Researcher: The site on this ribosomal subunit interface protein from Candidatus Yanofskybacteria mixes greasy side chains with charged and polar ones, so a binder has to cover the former without stranding the latter.

The target sequence is MKIIIYGKNIELTDSIKIYVNDKVGSTAKMLSDKDDKLAEARVEVGLPSKHHKSGEVFYAEINLSIGSKLFRANEKHIDLHSAIVQSVDELKRQLRKERDKELSKRRP

The starting minibinder, 63 residues long, is MSLFEKLMKEYGLSVEDVFKGLSKLTGMNRKNFDHFYKKLNEDPSFSEKFKEAIIKDVKRALQ

Here is the predicted structure of the unmutated complex.
């Protein structure tokens, strides 16, 4: 899985890169070896604006492509790391749903 | 004492230092920080590698 990270209105620090790679990368174990090699996750993390002031202000957006399949999660939280985890959890739910759909098609 | 608090002590960082550093890097306010700091100390899902990276980011931001 290729992971590309963008920061919006924040510095994209080493700790944020480590965290995103760990949490988004954990979705790779839900993929076949073929799909993992095709997978590209574009992750945007940060603040809607530099002057954002209170509550549920950070966001994390994940756009995952696997060949022609596209998955998107977007979550907000008062801390950035929770927004990342919530977006990853939503992405995992979408990946499970797609896997179950594909398996039922293969079983006539 | 949590692993993160042990790392702070090892690197000579106060809670206010961590707040100032993270605020500079991400724009987090006190409310954002209090929530995150609690999780850093209580949630075992944050790896040691990640906690060390936070410390190093804070130190760099305060230089």
């Amino acid at each position: 899985m290729k992971i590309i990270i963008y920061g919006k209105n924040i510095e994209l620090t080493d700790s944020i890169k480590i965290y995103v790679n760990d949490k988004v990368g954990s979705t790779a174990k839900m993929l076949s070896d073929k799909d993992d090699k095709l997978a590209e996750a574009r992750v945007e993390v940060g603040l809607p604006s530099k002057h954002h002031k209170s509550g549920e202000v950070f966001y994390a957006e994940i756009n995952l492509s696997i060949g022609s399949k596209l998955f998107r999660a977007n979550e907000k939280h008062i801390d950035l790391h929770s927004a990342i985890v919530q977006s990853v959890d939503e992405l995992k739910r979408q990946l499970r749903k797609e896997r179950d759909k594909e398996l039922s098609k293969r079983r006539p | 004492m949590s692993l993160f608090e042990k790392l702070m002590k090892e690197y000579g960082l106060s809670v206010e230092d961590v707040f100032k550093g993270l605020s500079k890097l991400t724009g987090m306010n006190r409310k954002n920080f209090d929530h995150f700091y609690k999780k850093l100390n209580e949630d075992p899902s944050f790896s040691e590698k990640f906690k060390e990276a936070i410390i190093k980011d804070v130190k760099r931001a305060l230089q």

How do they meet?

Modeller: Binder helix 2 lies against the target's Glu11 and Thr13, helix 3 against Phe58 and the stretch from Ile78 to Ser82, and helix 4 against the surface around Ser15 and Tyr19. Every structure and outcome here is a computed prediction, untested by experiment.

Researcher: Is a gain, a loss or no change predicted from R60S, in helix 4?

Modeller: A loss, so the starting design remains the current lead. Neither arginine nor serine holds a steady contact here, leaving the result unexplained by contacts. Removing a positive charge near an acidic part of the target may matter.

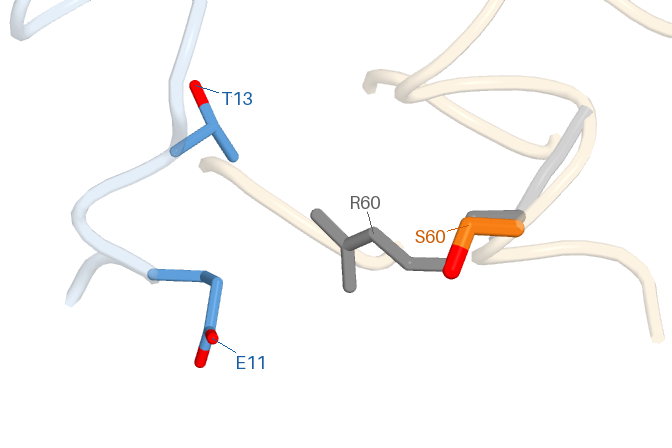
R60S near target Glu11 and Thr13, with the old side chain gray, the new one orange and target residues blue. Throughout, dashed lines are the polar contacts of just the one model drawn; some don't hold up in repeat predictions, and the text doesn't count them.

Researcher: Is modelled binding enhanced by L25I, in helix 2?

Modeller: No, it is greatly diminished. Binder Leu25 rests on target Glu11 and Thr13 and makes a backbone-to-backbone hydrogen bond with Glu11. With isoleucine, no reliable bound arrangement emerges. Its branch next to the backbone may interfere with that close approach.

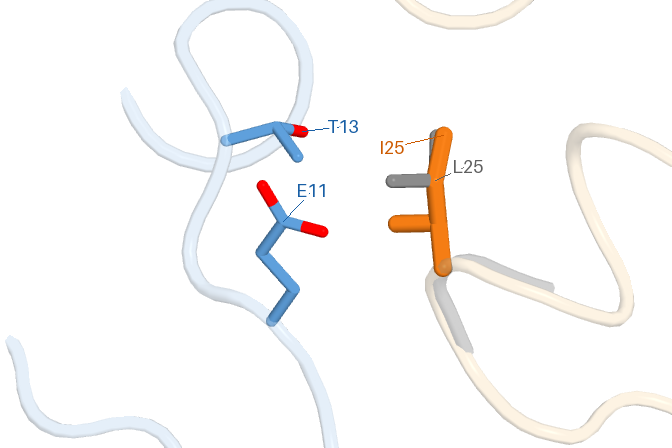
L25I beside target Glu11 and Thr13.

Researcher: Would L25E be a predicted gain or loss?

Modeller: Neither, so leucine stays. Glutamate keeps the backbone bond and both packing contacts, while binder Arg60 picks up a salt bridge to target Asp14. Like leucine, glutamate is unbranched next to the backbone, which suggests shape matters more here than greasiness.

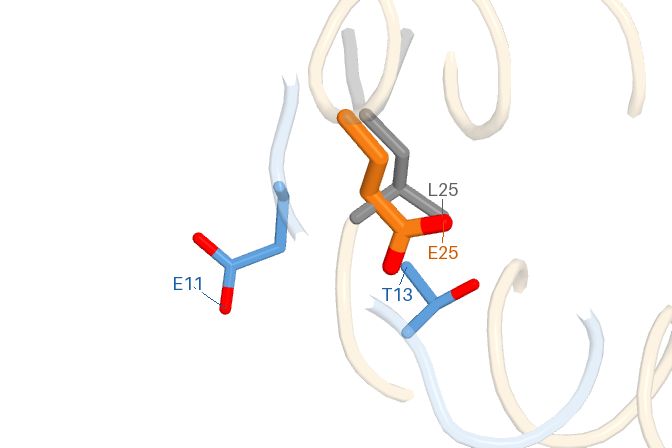
L25E beside target Glu11 and Thr13.

Researcher: Does F36H, in helix 3, improve expected binding, or is it a liability?

Modeller: It's a liability. Binder Phe36 lies against target Asp79 and His81. Histidine keeps only His81, and the binder's neighbouring His35 also loses Asp79. The smaller, more polar ring probably fills this space less well.

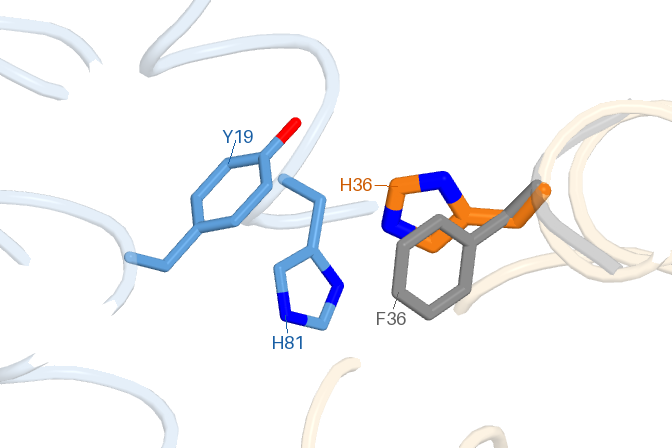
F36H with target Tyr19 and His81, the old binder laid onto the new pose.

Researcher: Does predicted binding rise after T26L, in helix 2?

Modeller: Yes, it rises, and this becomes the current lead. Threonine only grazes target Ile10, Ile16, Leu47 and Phe58, whereas leucine settles against Ile10 and Ile16. A longer, nonpolar side chain seems to reach a greasy patch that threonine leaves underused.

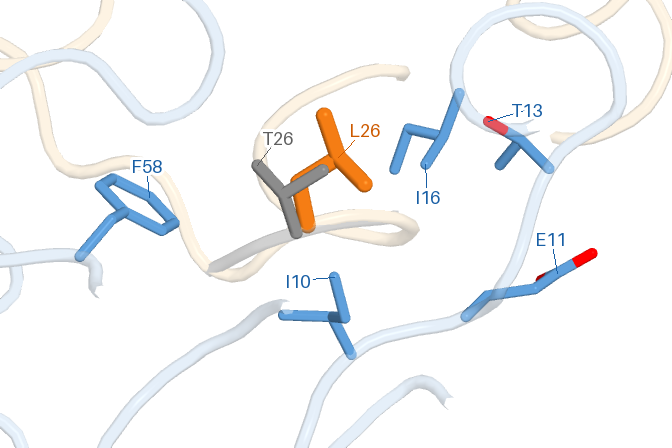
T26L among target Ile10, Glu11, Thr13, Ile16 and Phe58.

Researcher: What is predicted for F46W, in the loop before helix 4: gain, loss or no change?

Modeller: A large loss. Binder Phe46 touches both Tyr19 and His81 of the target, but tryptophan keeps only His81. Its double ring may be too bulky to sit against both.

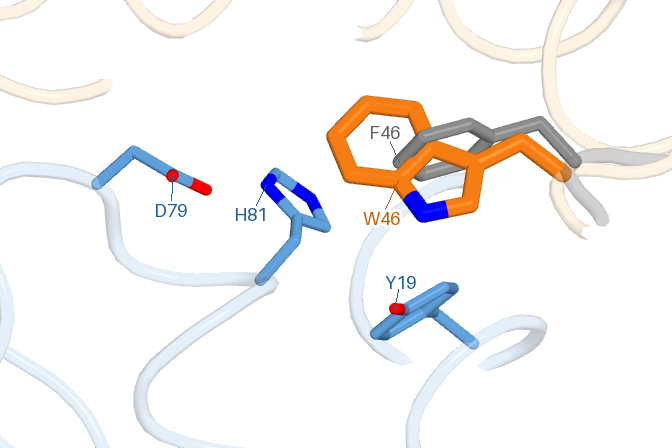
F46W near target Tyr19, Asp79 and His81.

Researcher: Does K6R, in helix 1, enhance computed binding?

Modeller: No, it is essentially unaltered, and lysine stays. Neither side chain has a lasting contact with the target, and the swap preserves the charge.

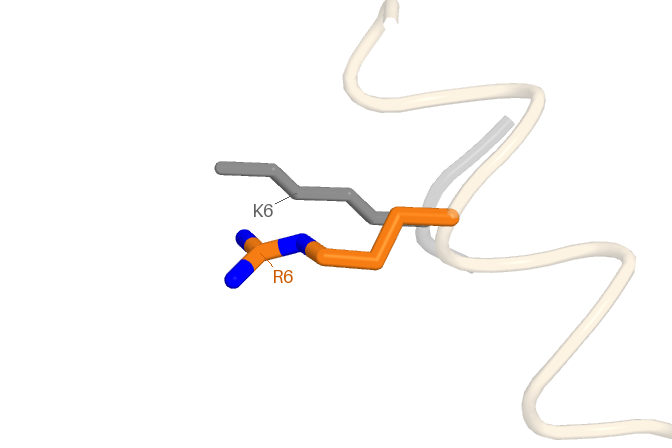
K6R, with no target residue close enough to draw.

Researcher: Would G27A, in the loop after helix 2, be an expected gain or loss?

Modeller: A loss. Glycine brushes target Leu47, Lys53 and Gly55, and alanine only Leu47. Meanwhile binder Leu25 stops packing against target Glu11, and binder Leu26 loses target Ile10. Glycine may permit a backbone turn that positions both leucines.

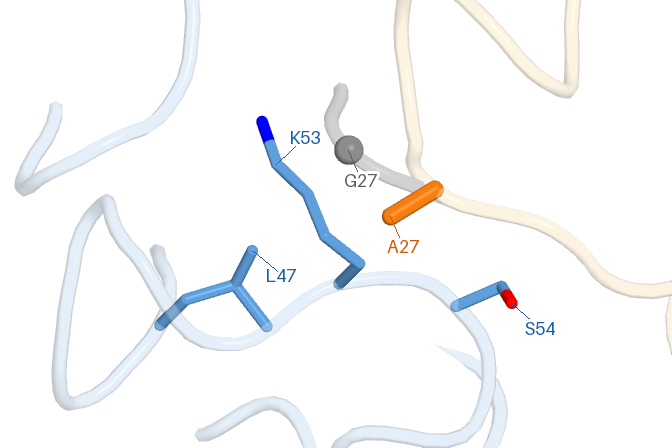
G27A near target Leu47, Lys53 and Ser54.

Researcher: In the same loop, is M28Q predicted to help, or is it a liability?

Modeller: It's a liability. Glutamine still touches target Phe58, as methionine does, but binder Leu25 loses its backbone bond and packing with target Glu11, and binder Leu26 leaves target Ile10. A polar amide may sit differently against the aromatic ring and shift the preceding segment.

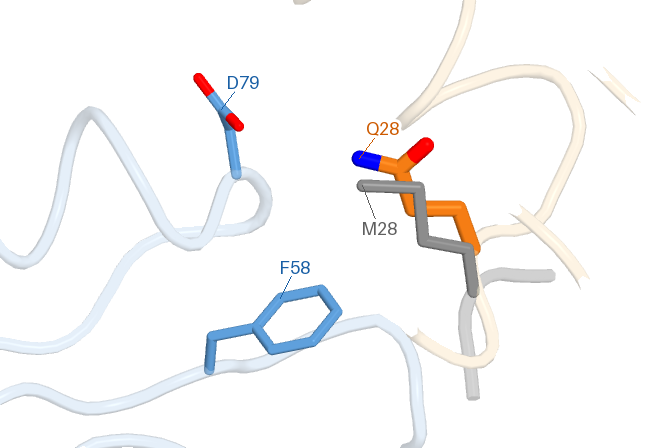
M28Q with target Phe58 and Asp79.

Researcher: Does modelled binding rise after N32Q, in helix 3?

Modeller: No, it falls. Binder Asn32 rests on target Phe58 and hydrogen-bonds to the backbone of Ile78. Glutamine instead bonds to the backbone of target Glu56 and packs against Ile78. The Arg60 bridge to target Asp14 appears, but binder Leu25 loses its hold on target Glu11, and binder Leu26 loses target Ile16. The extra carbon apparently redirects the amide and disturbs the fit nearby.

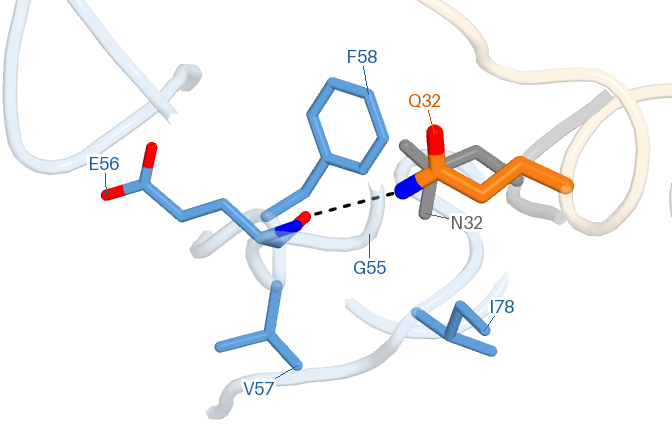
N32Q among target Gly55, Glu56, Val57, Phe58 and Ile78.

Researcher: Gain, loss or no change in the prediction for F46Y?

Modeller: A large loss, which the contacts don't explain. Tyrosine still touches target Tyr19 and His81, and binder Asn32 and Arg60 even gain links to the target's Glu56 backbone and Asp14, respectively. Taken with tryptophan, this suggests little tolerance for anything larger or more polar than phenylalanine.

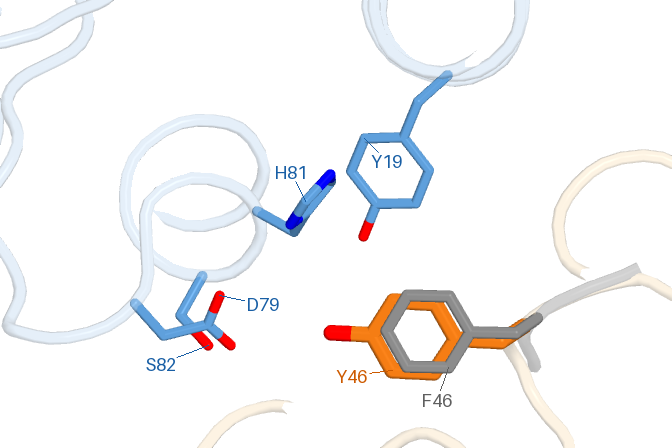
F46Y near target Tyr19, Asp79, His81 and Ser82.

Researcher: Is predicted binding enhanced by I54V, in helix 4?

Modeller: Yes, enhanced, and valine joins Leu26 in the current lead. Both side chains rest on target Ser15, and binder Arg60 now bridges to target Asp14. Trimming a carbon may let the helix settle more comfortably. The bridge is unlikely to be the whole reason, since it also appears in variants that fare worse.

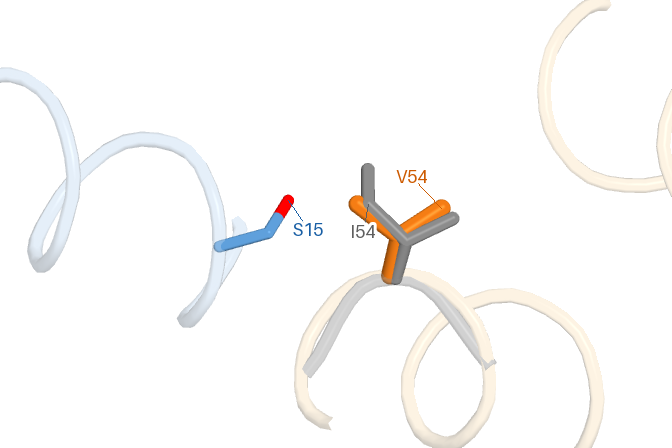
I54V beside target Ser15.

Researcher: Would L25F be a gain or a loss for computed binding?

Modeller: A large loss. Phenylalanine keeps leucine's contacts with target Glu11 and Thr13, and binder Leu26 gains target Phe58. However, binder Val54 leaves target Ser15 and the Arg60 bridge breaks. The bulky ring may push helix 4 out of place.

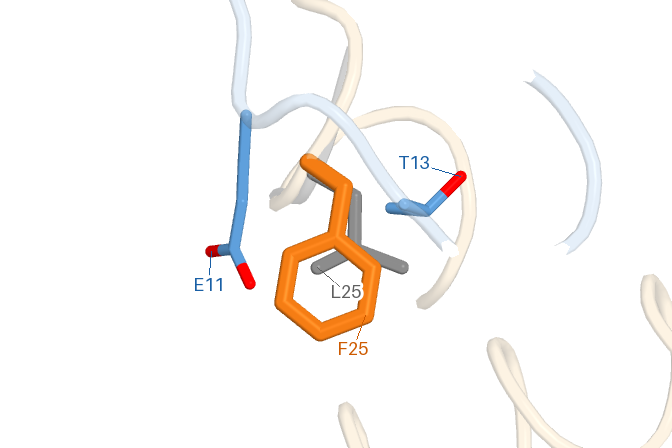
L25F beside target Glu11 and Thr13.

Researcher: Does K31E, in helix 3, improve predicted binding, or is it a liability?

Modeller: Neither; it's neutral, and lysine stays. Glutamate lies against target Ile78, which lysine only skims, and binder Asn32 adds a hydrogen bond to target His52. These extra contacts, along with the reversed charge, bring no evident net benefit.

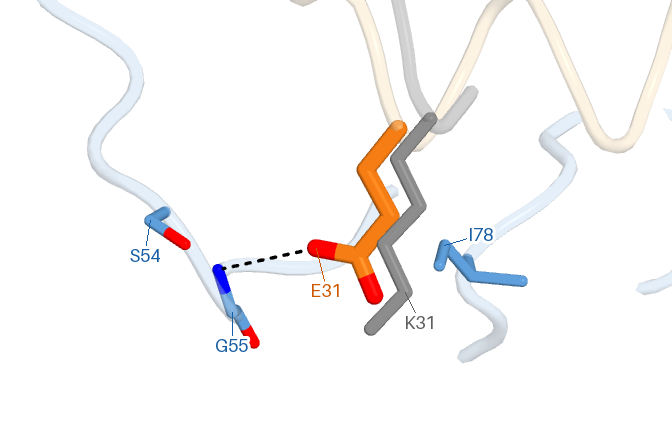
K31E near target Ser54, Gly55 and Ile78.

Researcher: Does expected binding rise after F36L?

Modeller: No, it falls sharply. Leucine touches target His81, just as phenylalanine does in the current lead. But binder Val54 loses target Ser15, and binder Arg60 switches from target Asp14 to Glu11. With histidine also faring poorly, the broad, nonpolar ring seems important for seating the binder.

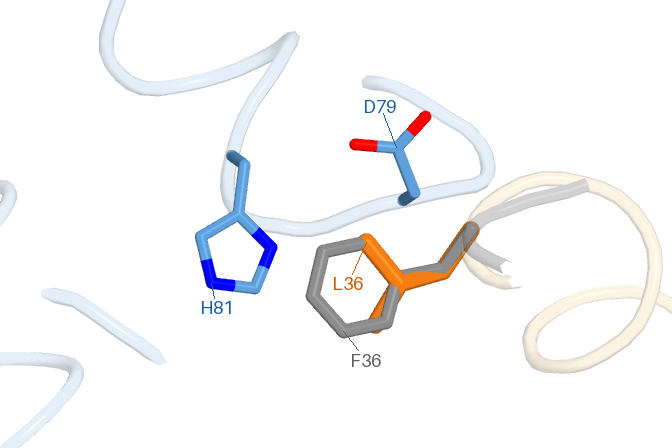
F36L with target Asp79 and His81.

Researcher: Is K31L modelled as a gain, a loss or no change?

Modeller: No change, so it isn't adopted. Leucine, like lysine, makes only glancing contact with target Ile78. The Arg60 bridge to target Asp14 disappears without apparent cost. Position 31 seems peripheral, accepting positive, negative and nonpolar side chains.

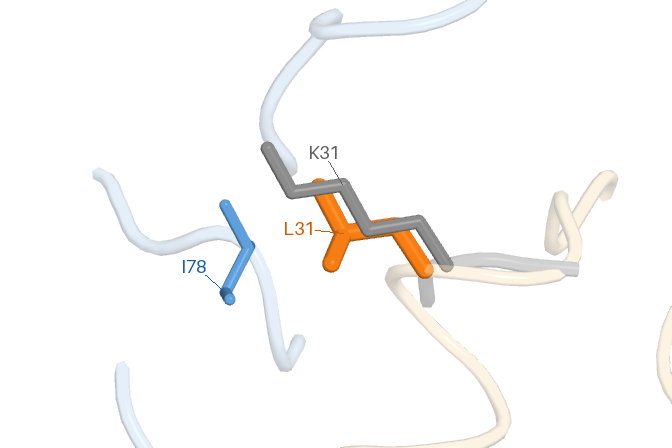
K31L beside target Ile78.

Researcher: Does D57H, in helix 4, enhance predicted binding?

Modeller: No, it is severely diminished. Binder Asp57 packs against target Thr13 and hydrogen-bonds to Thr13, Ser15 and the Ser15 backbone. Histidine removes a negative charge close to target Asp14, yet yields no dependable pose. A compact carboxylate can accept several hydrogen bonds at once, which probably outweighs that repulsion and is hard for histidine to reproduce.

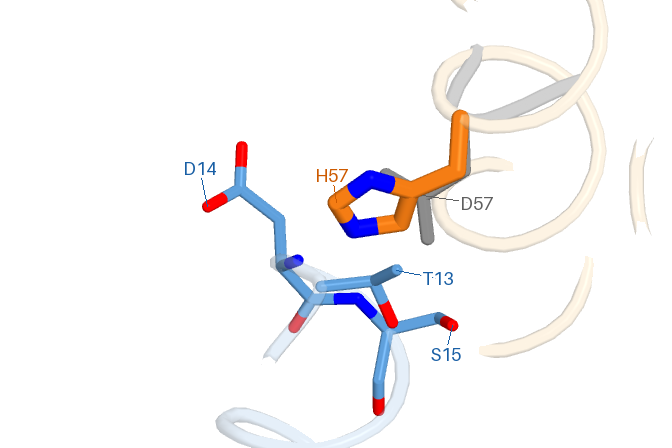
D57H with target Thr13, Asp14 and Ser15, the variant laid onto the earlier design's pose.

Researcher: Would H35Y, in helix 3, be a predicted gain or loss?

Modeller: A gain, and it is carried forward. Histidine lies against target Ile78 and Asp79; tyrosine keeps both and reaches His77. The longer aromatic side chain plausibly covers more of this surface, with a hydroxyl suited to its polar surroundings.

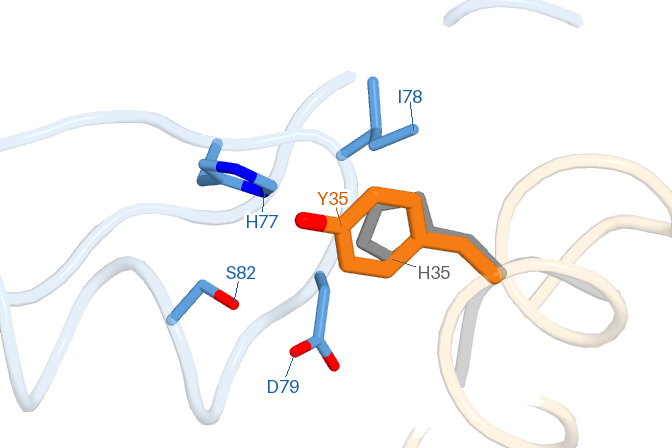
H35Y near target His77, Ile78, Asp79 and Ser82.

Researcher: Which design comes out best overall?

Modeller: The one carrying T26L+I54V+H35Y. It is predicted to bind far better than the start, with a confidently modelled interface.

Its sequence is MSLFEKLMKEYGLSVEDVFKGLSKLLGMNRKNFDYFYKKLNEDPSFSEKFKEAVIKDVKRALQ

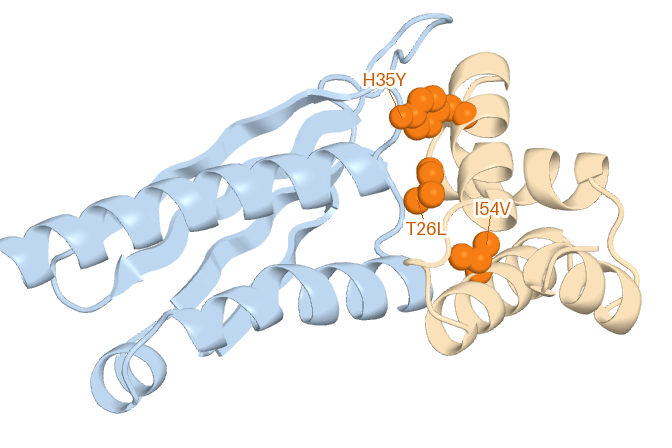
The whole final complex, with the target pale blue, the binder pale orange and side chains that differ from the start as orange spheres.

Researcher: So what does this target want from a binder?

Modeller: The predictions favor nonpolar contact from binder Leu26 to target Ile10 and Ile16, and from binder Met28 to target Phe58, with glycine between them. They favor a run of aromatic binder residues: Tyr35 over target His77 through Asp79, Phe36 against Asp79 and His81, and Phe46 against Tyr19 and His81. Binder Phe50 also covers target Ser15, Tyr19 and His81, though it is never varied.

The polar anchors are binder Asp57 at target Thr13 and Ser15, binder Asn32 at the target's Ile78 backbone, and the backbone of binder position 25 at target Glu11, where leucine or glutamate fits. Binder Lys39, also unvaried, engages target Asp79 and Ser82. Arginine is preferred to serine at binder position 60, though its bridge comes and goes. Valine is preferred to isoleucine at 54, despite no steady contact in the final model, and positions 6 and 31 tolerate the changes tried.

The predictions disfavor branching next to the backbone or an aromatic ring at 25, alanine at 27, glutamine at 28 or 32, smaller side chains at 36, larger rings at 46, and histidine in place of Asp57.